# Reading a nanobody interface on CutA

The target is the divalent-cation tolerance protein CutA from Nitrososphaerota: MSKAKAVIVVSTFSTEESAAEIGKKLVEKGLCACVNFTKIRSIYSWKGRVEDQPEYIAFFKVAKGSAKALKEELARVHPYDVPEIVEIKMSDVSKPYLSWLVDAESAHRVAKKRDHPSKR

The starting binder is a nanobody of 122 residues: QVQLQESGGGSVQPGGSLTLSCAASGYTDSHRPMGWFRQAPGKENEGVAAIYKKNGYTTYADSVKGRFTISRDNAKDTVYLRMNSLKPEDTAIYYCASTDRVFHHGGRYDYWGQGTQVTVSS

The two are predicted to dock like this:
Amino acid sequence: MSKAKAVIVVSTFSTEESAAEIGKKLVEKGLCACVNFTKIRSIYSWKGRVEDQPEYIAFFKVAKGSAKALKEELARVHPYDVPEIVEIKMSDVSKPYLSWLVDAESAHRVAKKRDHPSKR
Amino acid sequence: QVQLQESGGGSVQPGGSLTLSCAASGYTDSHRPMGWFRQAPGKENEGVAAIYKKNGYTTYADSVKGRFTISRDNAKDTVYLRMNSLKPEDTAIYYCASTDRVFHHGGRYDYWGQGTQVTVSS
């Protein structure tokens, strides 16, 4: 069994706009390679009642070495006070996808440094 | 019980500014989501702006982006809506709303103020 080098961070959002806006910013910062999101139906208990509401679930694909930074920034910007932020190990990842994922994150960080030439 | 009290409404000419305030009391939890909604005559309630968490993520309706700013005074449990460049179509009763839900709130608000009138003369 190969050592996992990438993970999925799962979170949920109340609106498509928040999922899209926050997802775009995190990818632009190089904190993850991509995010997929879709509408879901959430059933949960709140103050003794069973709630049933639409949400948007997001799957952030991120190199393991970046996962902590991603989760910290996601918690900081997330609209919920107690957001779902769950890391799921990728037990096996196709080699071309893993290579792309790592390269995509590095490319954004390199481009960002060139866009700010005064950094050291 | 959570109670919300709006203030700062009034009449203003087009291009003018107003700041609305919403004072909250009776919290069971801190840093609740707070939102501003408006209802113009003959129209349905429309979300205007919302602020989440202490240092929070904010949202705006497209019709007010760049003109309205929502903010929170952490010390006073008070949320503000600064409205600049007001237009006749901004005329409405403005409501402050909140929820004690900490996740999965779906944009739902459980507590509402009585409303404050904003009139922009044409």

Residues are numbered sequentially along each chain, with no antibody numbering scheme. All structures and binding effects here come from computation, and none has been measured.

The site on CutA has a helical side, with E17, S18, E21, I22 and A75 to V77, and a strand side, with the aromatic Y44 and W46 and the acidic E51 and E55. The target loop from H78 to E84 offers both side chains and backbone groups. The nanobody's CDR2 meets the helices and this loop, while CDR3 meets the loop and the strands. Each design is made from the best one so far, called the template.

## CDR3 beside the target's K47

The first change is D100N. In the template, the binder's D100 forms a salt bridge with the target's K47. Placed in the template, D100N shifts predicted binding unfavorably. The variant has no reliably modelled pose, so its contacts are unknown. Asparagine keeps the size of aspartate but drops the charge, and a short neutral side chain may be a poor partner for the lysine.

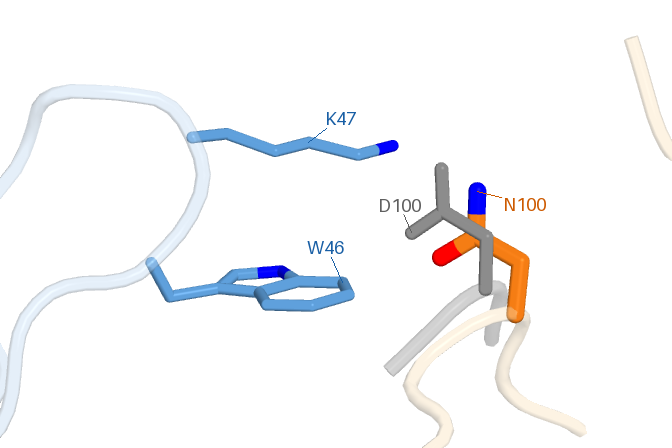
D100N near the target's W46 and K47, with the old side chain gray, the new one orange and target residues blue. In every panel, a dashed line is a polar contact in that particular model; the text follows the consensus of the predictions, so the two can differ.

## CDR2 against the helices and loop, with the CDR3 fringe

Y57D replaces a binder tyrosine that rests against the target's S18, I22 and P79 and hydrogen bonds to its E21. In the predictions, this mutant looks like a step backward. No dependable placement emerges. Aspartate probably cannot cover the surface that the ring covers, and it brings a negative charge toward E21.

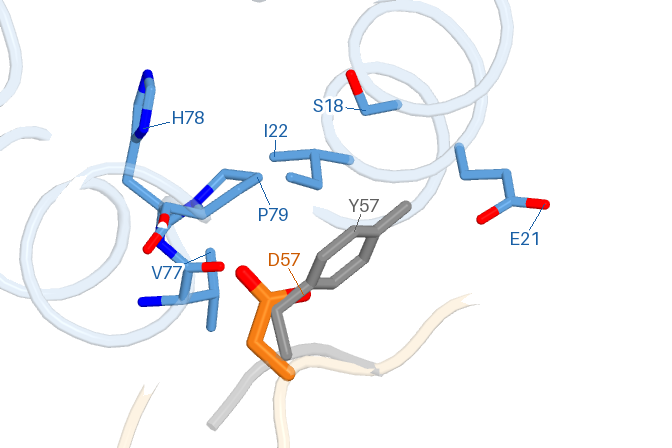
Y57D, laid onto the template's pose, with the target's S18, E21, I22 and P79.

Y57D+G106F pairs the same tyrosine replacement with a change at a CDR3 glycine that only grazes the target's S14 and Q53. The pair yields a binder expected to grip CutA less firmly than the template does. Its pose is uncertain too. The added phenylalanine does not rescue Y57D, though its own effect cannot be separated out.

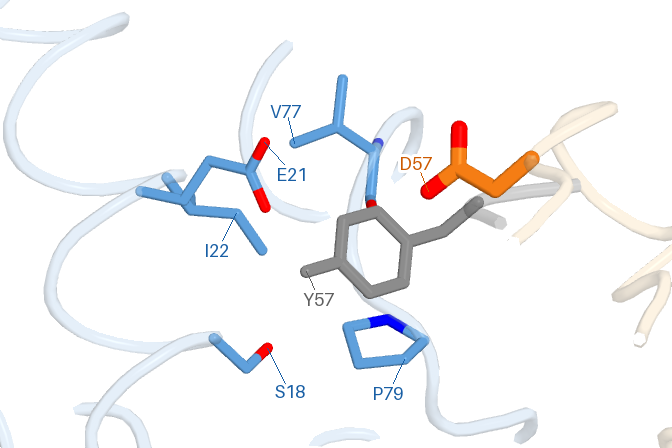
Y57D, from Y57D+G106F, with the target's S18, E21, I22, V77 and P79.

Next comes K53H+Y111T. The binder's K53 lies along target residues H78 to D81 and hydrogen bonds to the backbone of A75, H78 and Y80, while the binder's Y111 just brushes the target's K47. Carrying both changes, the binder is predicted to bind worse than the template. There is no trustworthy pose to inspect. Histidine may lack the reach to serve those backbone carbonyls, but neither change is tested alone.

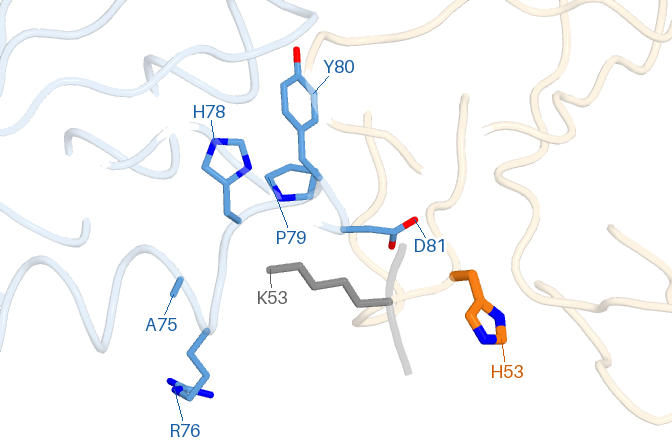
K53H beside the target's A75, R76 and H78 to D81.

## CDR3 across the strands

D100Q returns to the binder aspartate that pairs with the target's K47. By the computation, it likely leaves complex formation about as it was, and the template stays. Q100 hydrogen bonds to K47. In CDR2, K53 loses its bonds to the backbone of the target's A75 and H78, while the binder's K54 and N55 gain bonds to the target backbone nearby. A negative charge at position 100 thus seems dispensable, and glutamine may simply reach the lysine more easily than asparagine does.

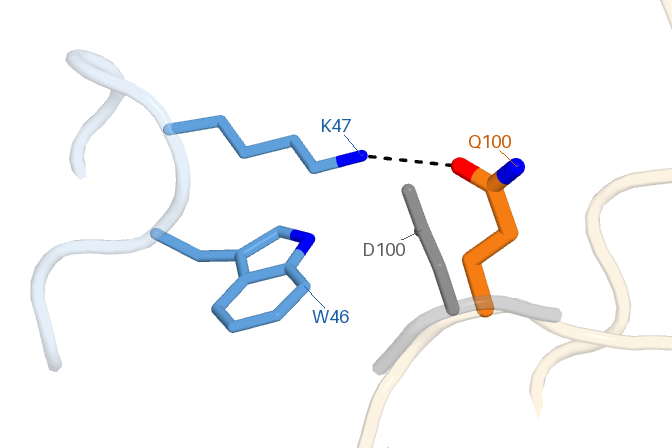
D100Q with the target's W46 and K47.

H104K changes a binder histidine that sits against the target's Y44 and E55, hydrogen bonding to E55 and, through its backbone, to Y44. Placed in the template, it leaves predicted binding roughly where it was and is not kept. K104 retains the Y44 contacts, forms a salt bridge with E55, and adds contacts with the target's Q53 and Y80. The cost of desolvating and ordering a lysine may offset what the ion pair offers.

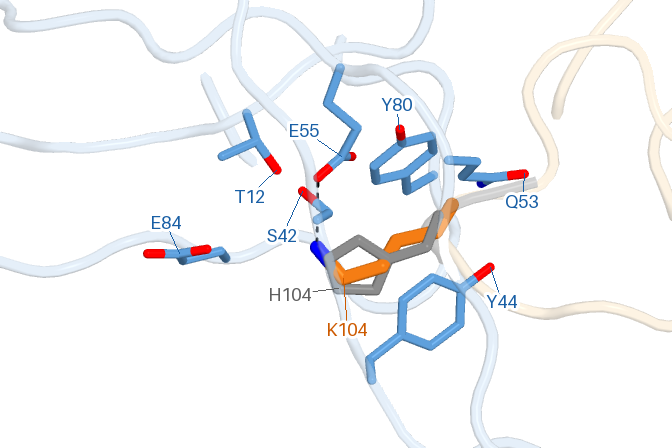
H104K among the target's Y44, Q53, E55 and Y80.

R101K alters a binder arginine that leans on the target's W46 and forms a salt bridge with its E51, while lying close to its positively charged R49. As modelled, the mutant looks like an improvement, and it becomes the template. K101 fits against the target's Y44, W46 and E51, with neither the salt bridge nor the close approach to R49. Relief of charge repulsion is a plausible reason. CDR2 also adjusts: Y52 gains a hydrogen bond to the target's S14, and K54 takes over from K53 in bonding to the backbone of the target's A75 and H78.

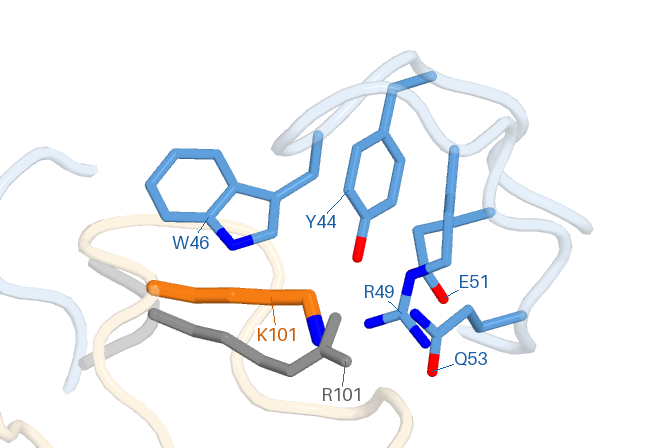
R101K with the target's Y44, W46, R49 and E51.

## CDR2 around the target's P79

In Y52K+G107A, the binder's Y52 starts out touching the target's P79 and hydrogen bonding to its S14, while the binder's G107 hardly meets the target's Q53. The changes yield a binder predicted to grip far less firmly than the template. The complex cannot be modelled with confidence. Losing an aromatic ring against proline could be costly, as could restricting a flexible CDR3 glycine, and this design cannot distinguish the two.

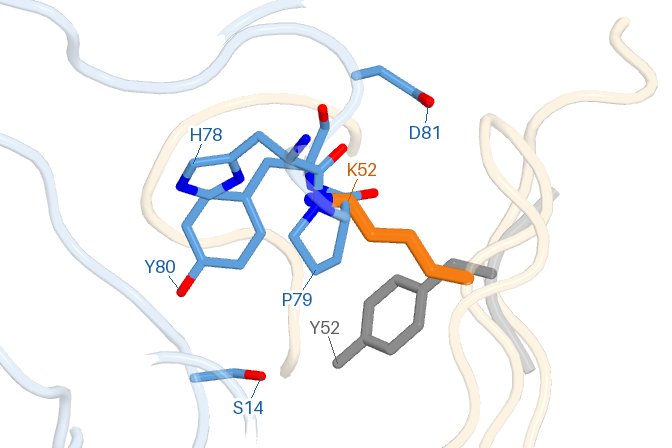
Y52K, laid onto the template's pose, with the target's S14 and H78 to D81.

K54R+T59Y changes two CDR2 residues. K54 now hydrogen bonds to the backbone of the target's A75, H78 and Y80 and lies against its Y80 and D81, whereas T59 only skims the target's T15 and E17. Carrying this pair, the binder is computed to bind far worse than the template. No clear pose results. Arginine's broad, flat tip may not suit carbonyls gathered around a compact ammonium group, or tyrosine may be too bulky at position 59.

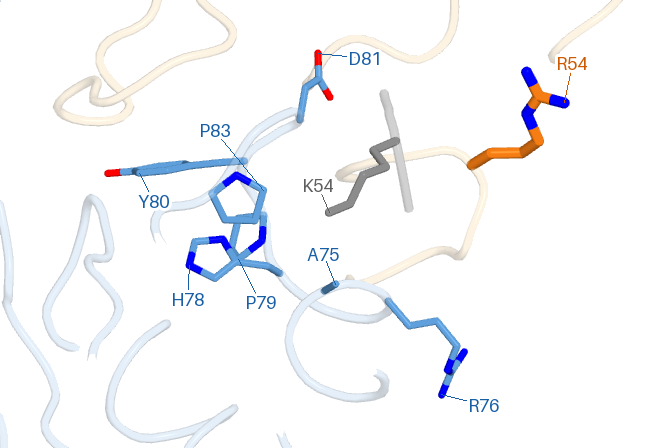
K54R with the target's A75, H78, Y80 and D81.

Y57K puts a positive charge in place of the binder ring that covers the target's S18, I22 and P79 and bonds to its E21. The prediction is that it strongly disfavors complex formation. Its contacts cannot be assigned reliably. Lysine could in principle pair with E21, yet both charges fare poorly here, which suggests that this patch needs the ring's broad packing surface.

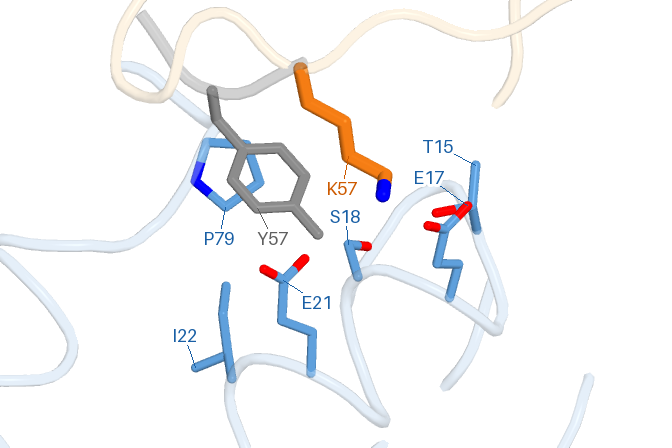
Y57K with the target's E17, S18, E21, I22 and P79.

## CDR1, and CDR3 along the target's D81 and V82

P33L+F103Y combines a change at a CDR1 proline, which has no lasting target contact, with one at a CDR3 phenylalanine that touches the target's V82. Placed in the template, the pair shifts predicted binding favorably by a large margin. Both changes join R101K in the new template.

L33 still makes no consistent contact. Y103 nestles against the target's W46, D81 and V82 and pairs backbone to backbone with D81 and V82. The binder's V102 gives up its backbone bond to V82, and its H104 loses the one to the target's Y44. Meanwhile the binder's D100 gains contact with W46, and its Y52 with the target's Y80. CDR3 appears to have resettled along the target loop. Tyrosine may drive this directly, but removing the proline could also reshape the binder's loops, so the credit belongs to the pair.

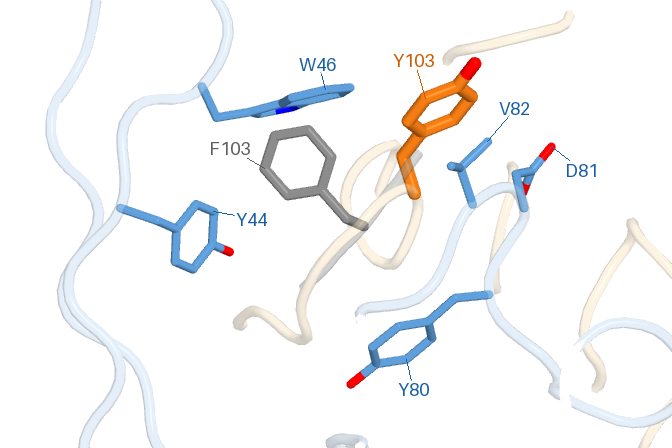
F103Y with the target's Y44, W46, Y80, D81 and V82.

## The target's acidic patches and their neighbors

G106S adds a side chain to a binder glycine whose backbone now hydrogen bonds to the target's Y44, E55 and Y80. In the model, this mutant looks like a setback. S106 instead touches the target's S14 and bonds to the backbone of its P54, and the binder's D100 and Y52 lose their new contacts with W46 and Y80. Glycine probably allows a close backbone approach that even serine hinders.

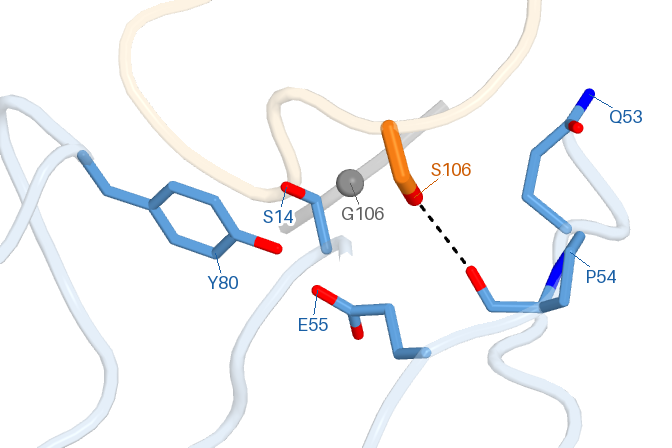
G106S with the target's S14, P54, E55 and Y80.

T59H enlarges a CDR2 threonine that now rests on the target's E17. It yields a binder expected to hold CutA far less firmly than the template does. H59 contacts the target's T15 instead. Despite some gains elsewhere, the binder's Y57 leaves the target's I22, and its D100 leaves the target's W46. A ring at position 59 may push the binder out of its seat, a reading consistent with K54R+T59Y.

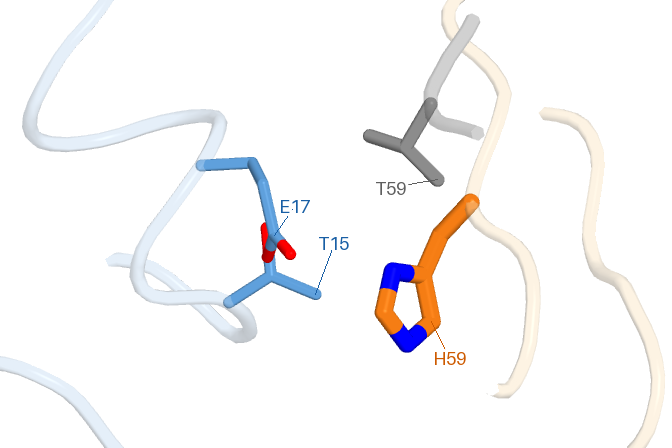
T59H with the target's T15 and E17.

K101A trims the binder lysine that, in this template, lies against the target's W46 and E51 and forms a salt bridge with E51. Carrying it, the binder is predicted to bind far worse than the template. A101 keeps only the W46 contact, and the neighboring D100 loses its hold on that ring. Taken with R101K, this suggests that the position needs enough length and charge to engage E51, without arginine's approach to the target's R49.

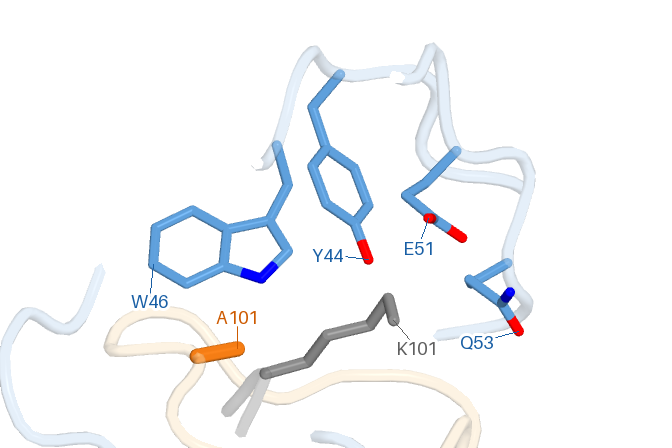
K101A with the target's Y44, W46, E51 and Q53.

H105R replaces a binder histidine now tucked against the target's Y44, E55 and E84, with a hydrogen bond to E55. According to the model, it likely disfavors complex formation by a wide margin. R105 makes only glancing contact with the target's S14, E55 and Y80, and some CDR2 packing is lost as well. Acidic neighbors might seem to invite arginine, but the fit of the compact ring apparently matters more than added charge.

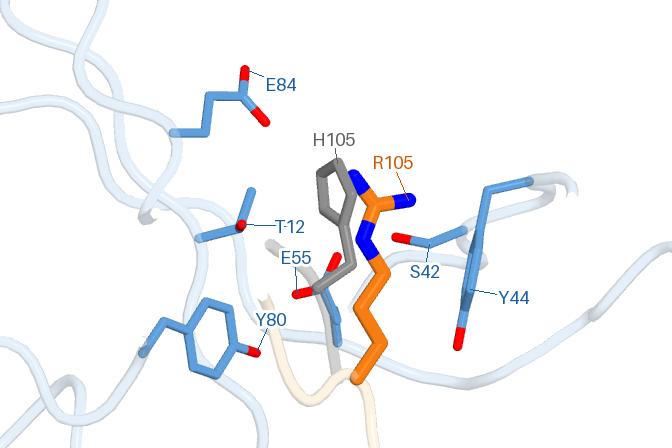
H105R with the target's Y44, E55, Y80 and E84.

G107V puts a branched side chain on a binder glycine that lightly touches the target's S14, Y44 and Q53. Placed in the template, it shifts predicted binding very unfavorably. V107 gains contact with the target's Y80, but the binder's D100 loses the target's W46, and its K101 no longer lies against the target's E51. This glycine may matter mainly for the CDR3 shape it permits.

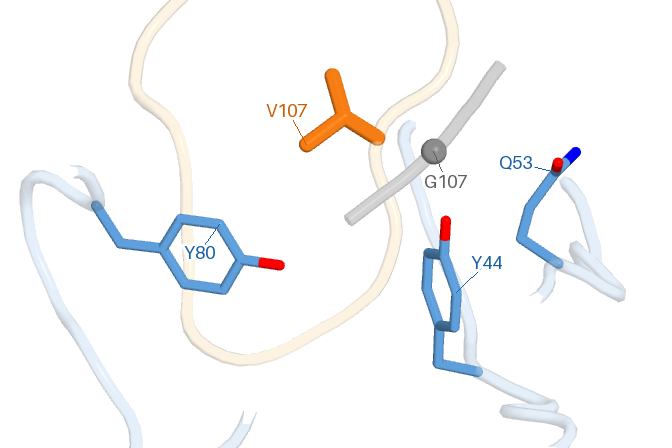
G107V with the target's Y44, Q53 and Y80.

## The whole interface

The best design overall is P33L+R101K+F103Y. It is predicted to bind far better than the start, with moderate confidence in the modelled interface.

Its sequence is: QVQLQESGGGSVQPGGSLTLSCAASGYTDSHRLMGWFRQAPGKENEGVAAIYKKNGYTTYADSVKGRFTISRDNAKDTVYLRMNSLKPEDTAIYYCASTDKVYHHGGRYDYWGQGTQVTVSS

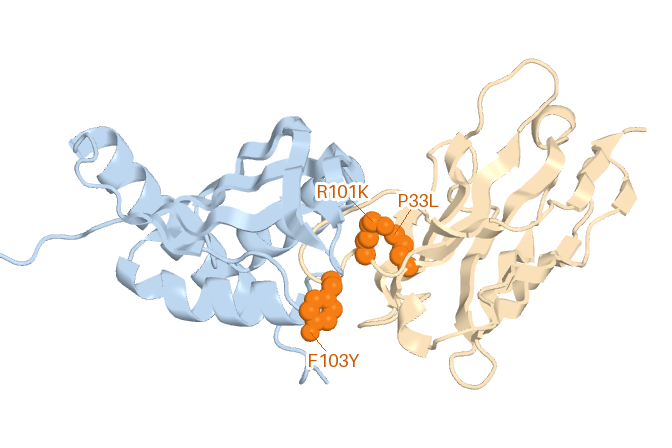
The final complex, with CutA pale blue, the nanobody pale orange and the side chains of P33L+R101K+F103Y as orange spheres.

On the helical side of CutA, the predictions favor an aromatic ring at binder position 57, covering the target's S18, I22 and P79, and a small residue such as threonine at 59. They also support keeping the binder's Y52 against P79 and its K54 among the target's backbone carbonyls, although these two are changed only alongside other positions.

Along the strands and loop, the predictions favor lysine at binder position 101 beside the target's W46 and E51, and tyrosine at 103, together with leucine at 33, with the CDR3 backbone paired to the target's D81 and V82. They favor histidine at binder position 105 against the target's Y44 and E55, followed by glycines at 106 and 107. The binder tolerates glutamine at 100 and lysine at 104, at least in the starting design.

The changes to avoid in the binder are a charged replacement for Y57, a ring at 59, asparagine at 100, alanine at 101, arginine at 105 and added side chains at 106 or 107. Although the site is rich in acidic residues, adding positive charge is not enough to improve predicted binding: the side chain also has to fit, and CDR3 has to stay free to lie close along the target.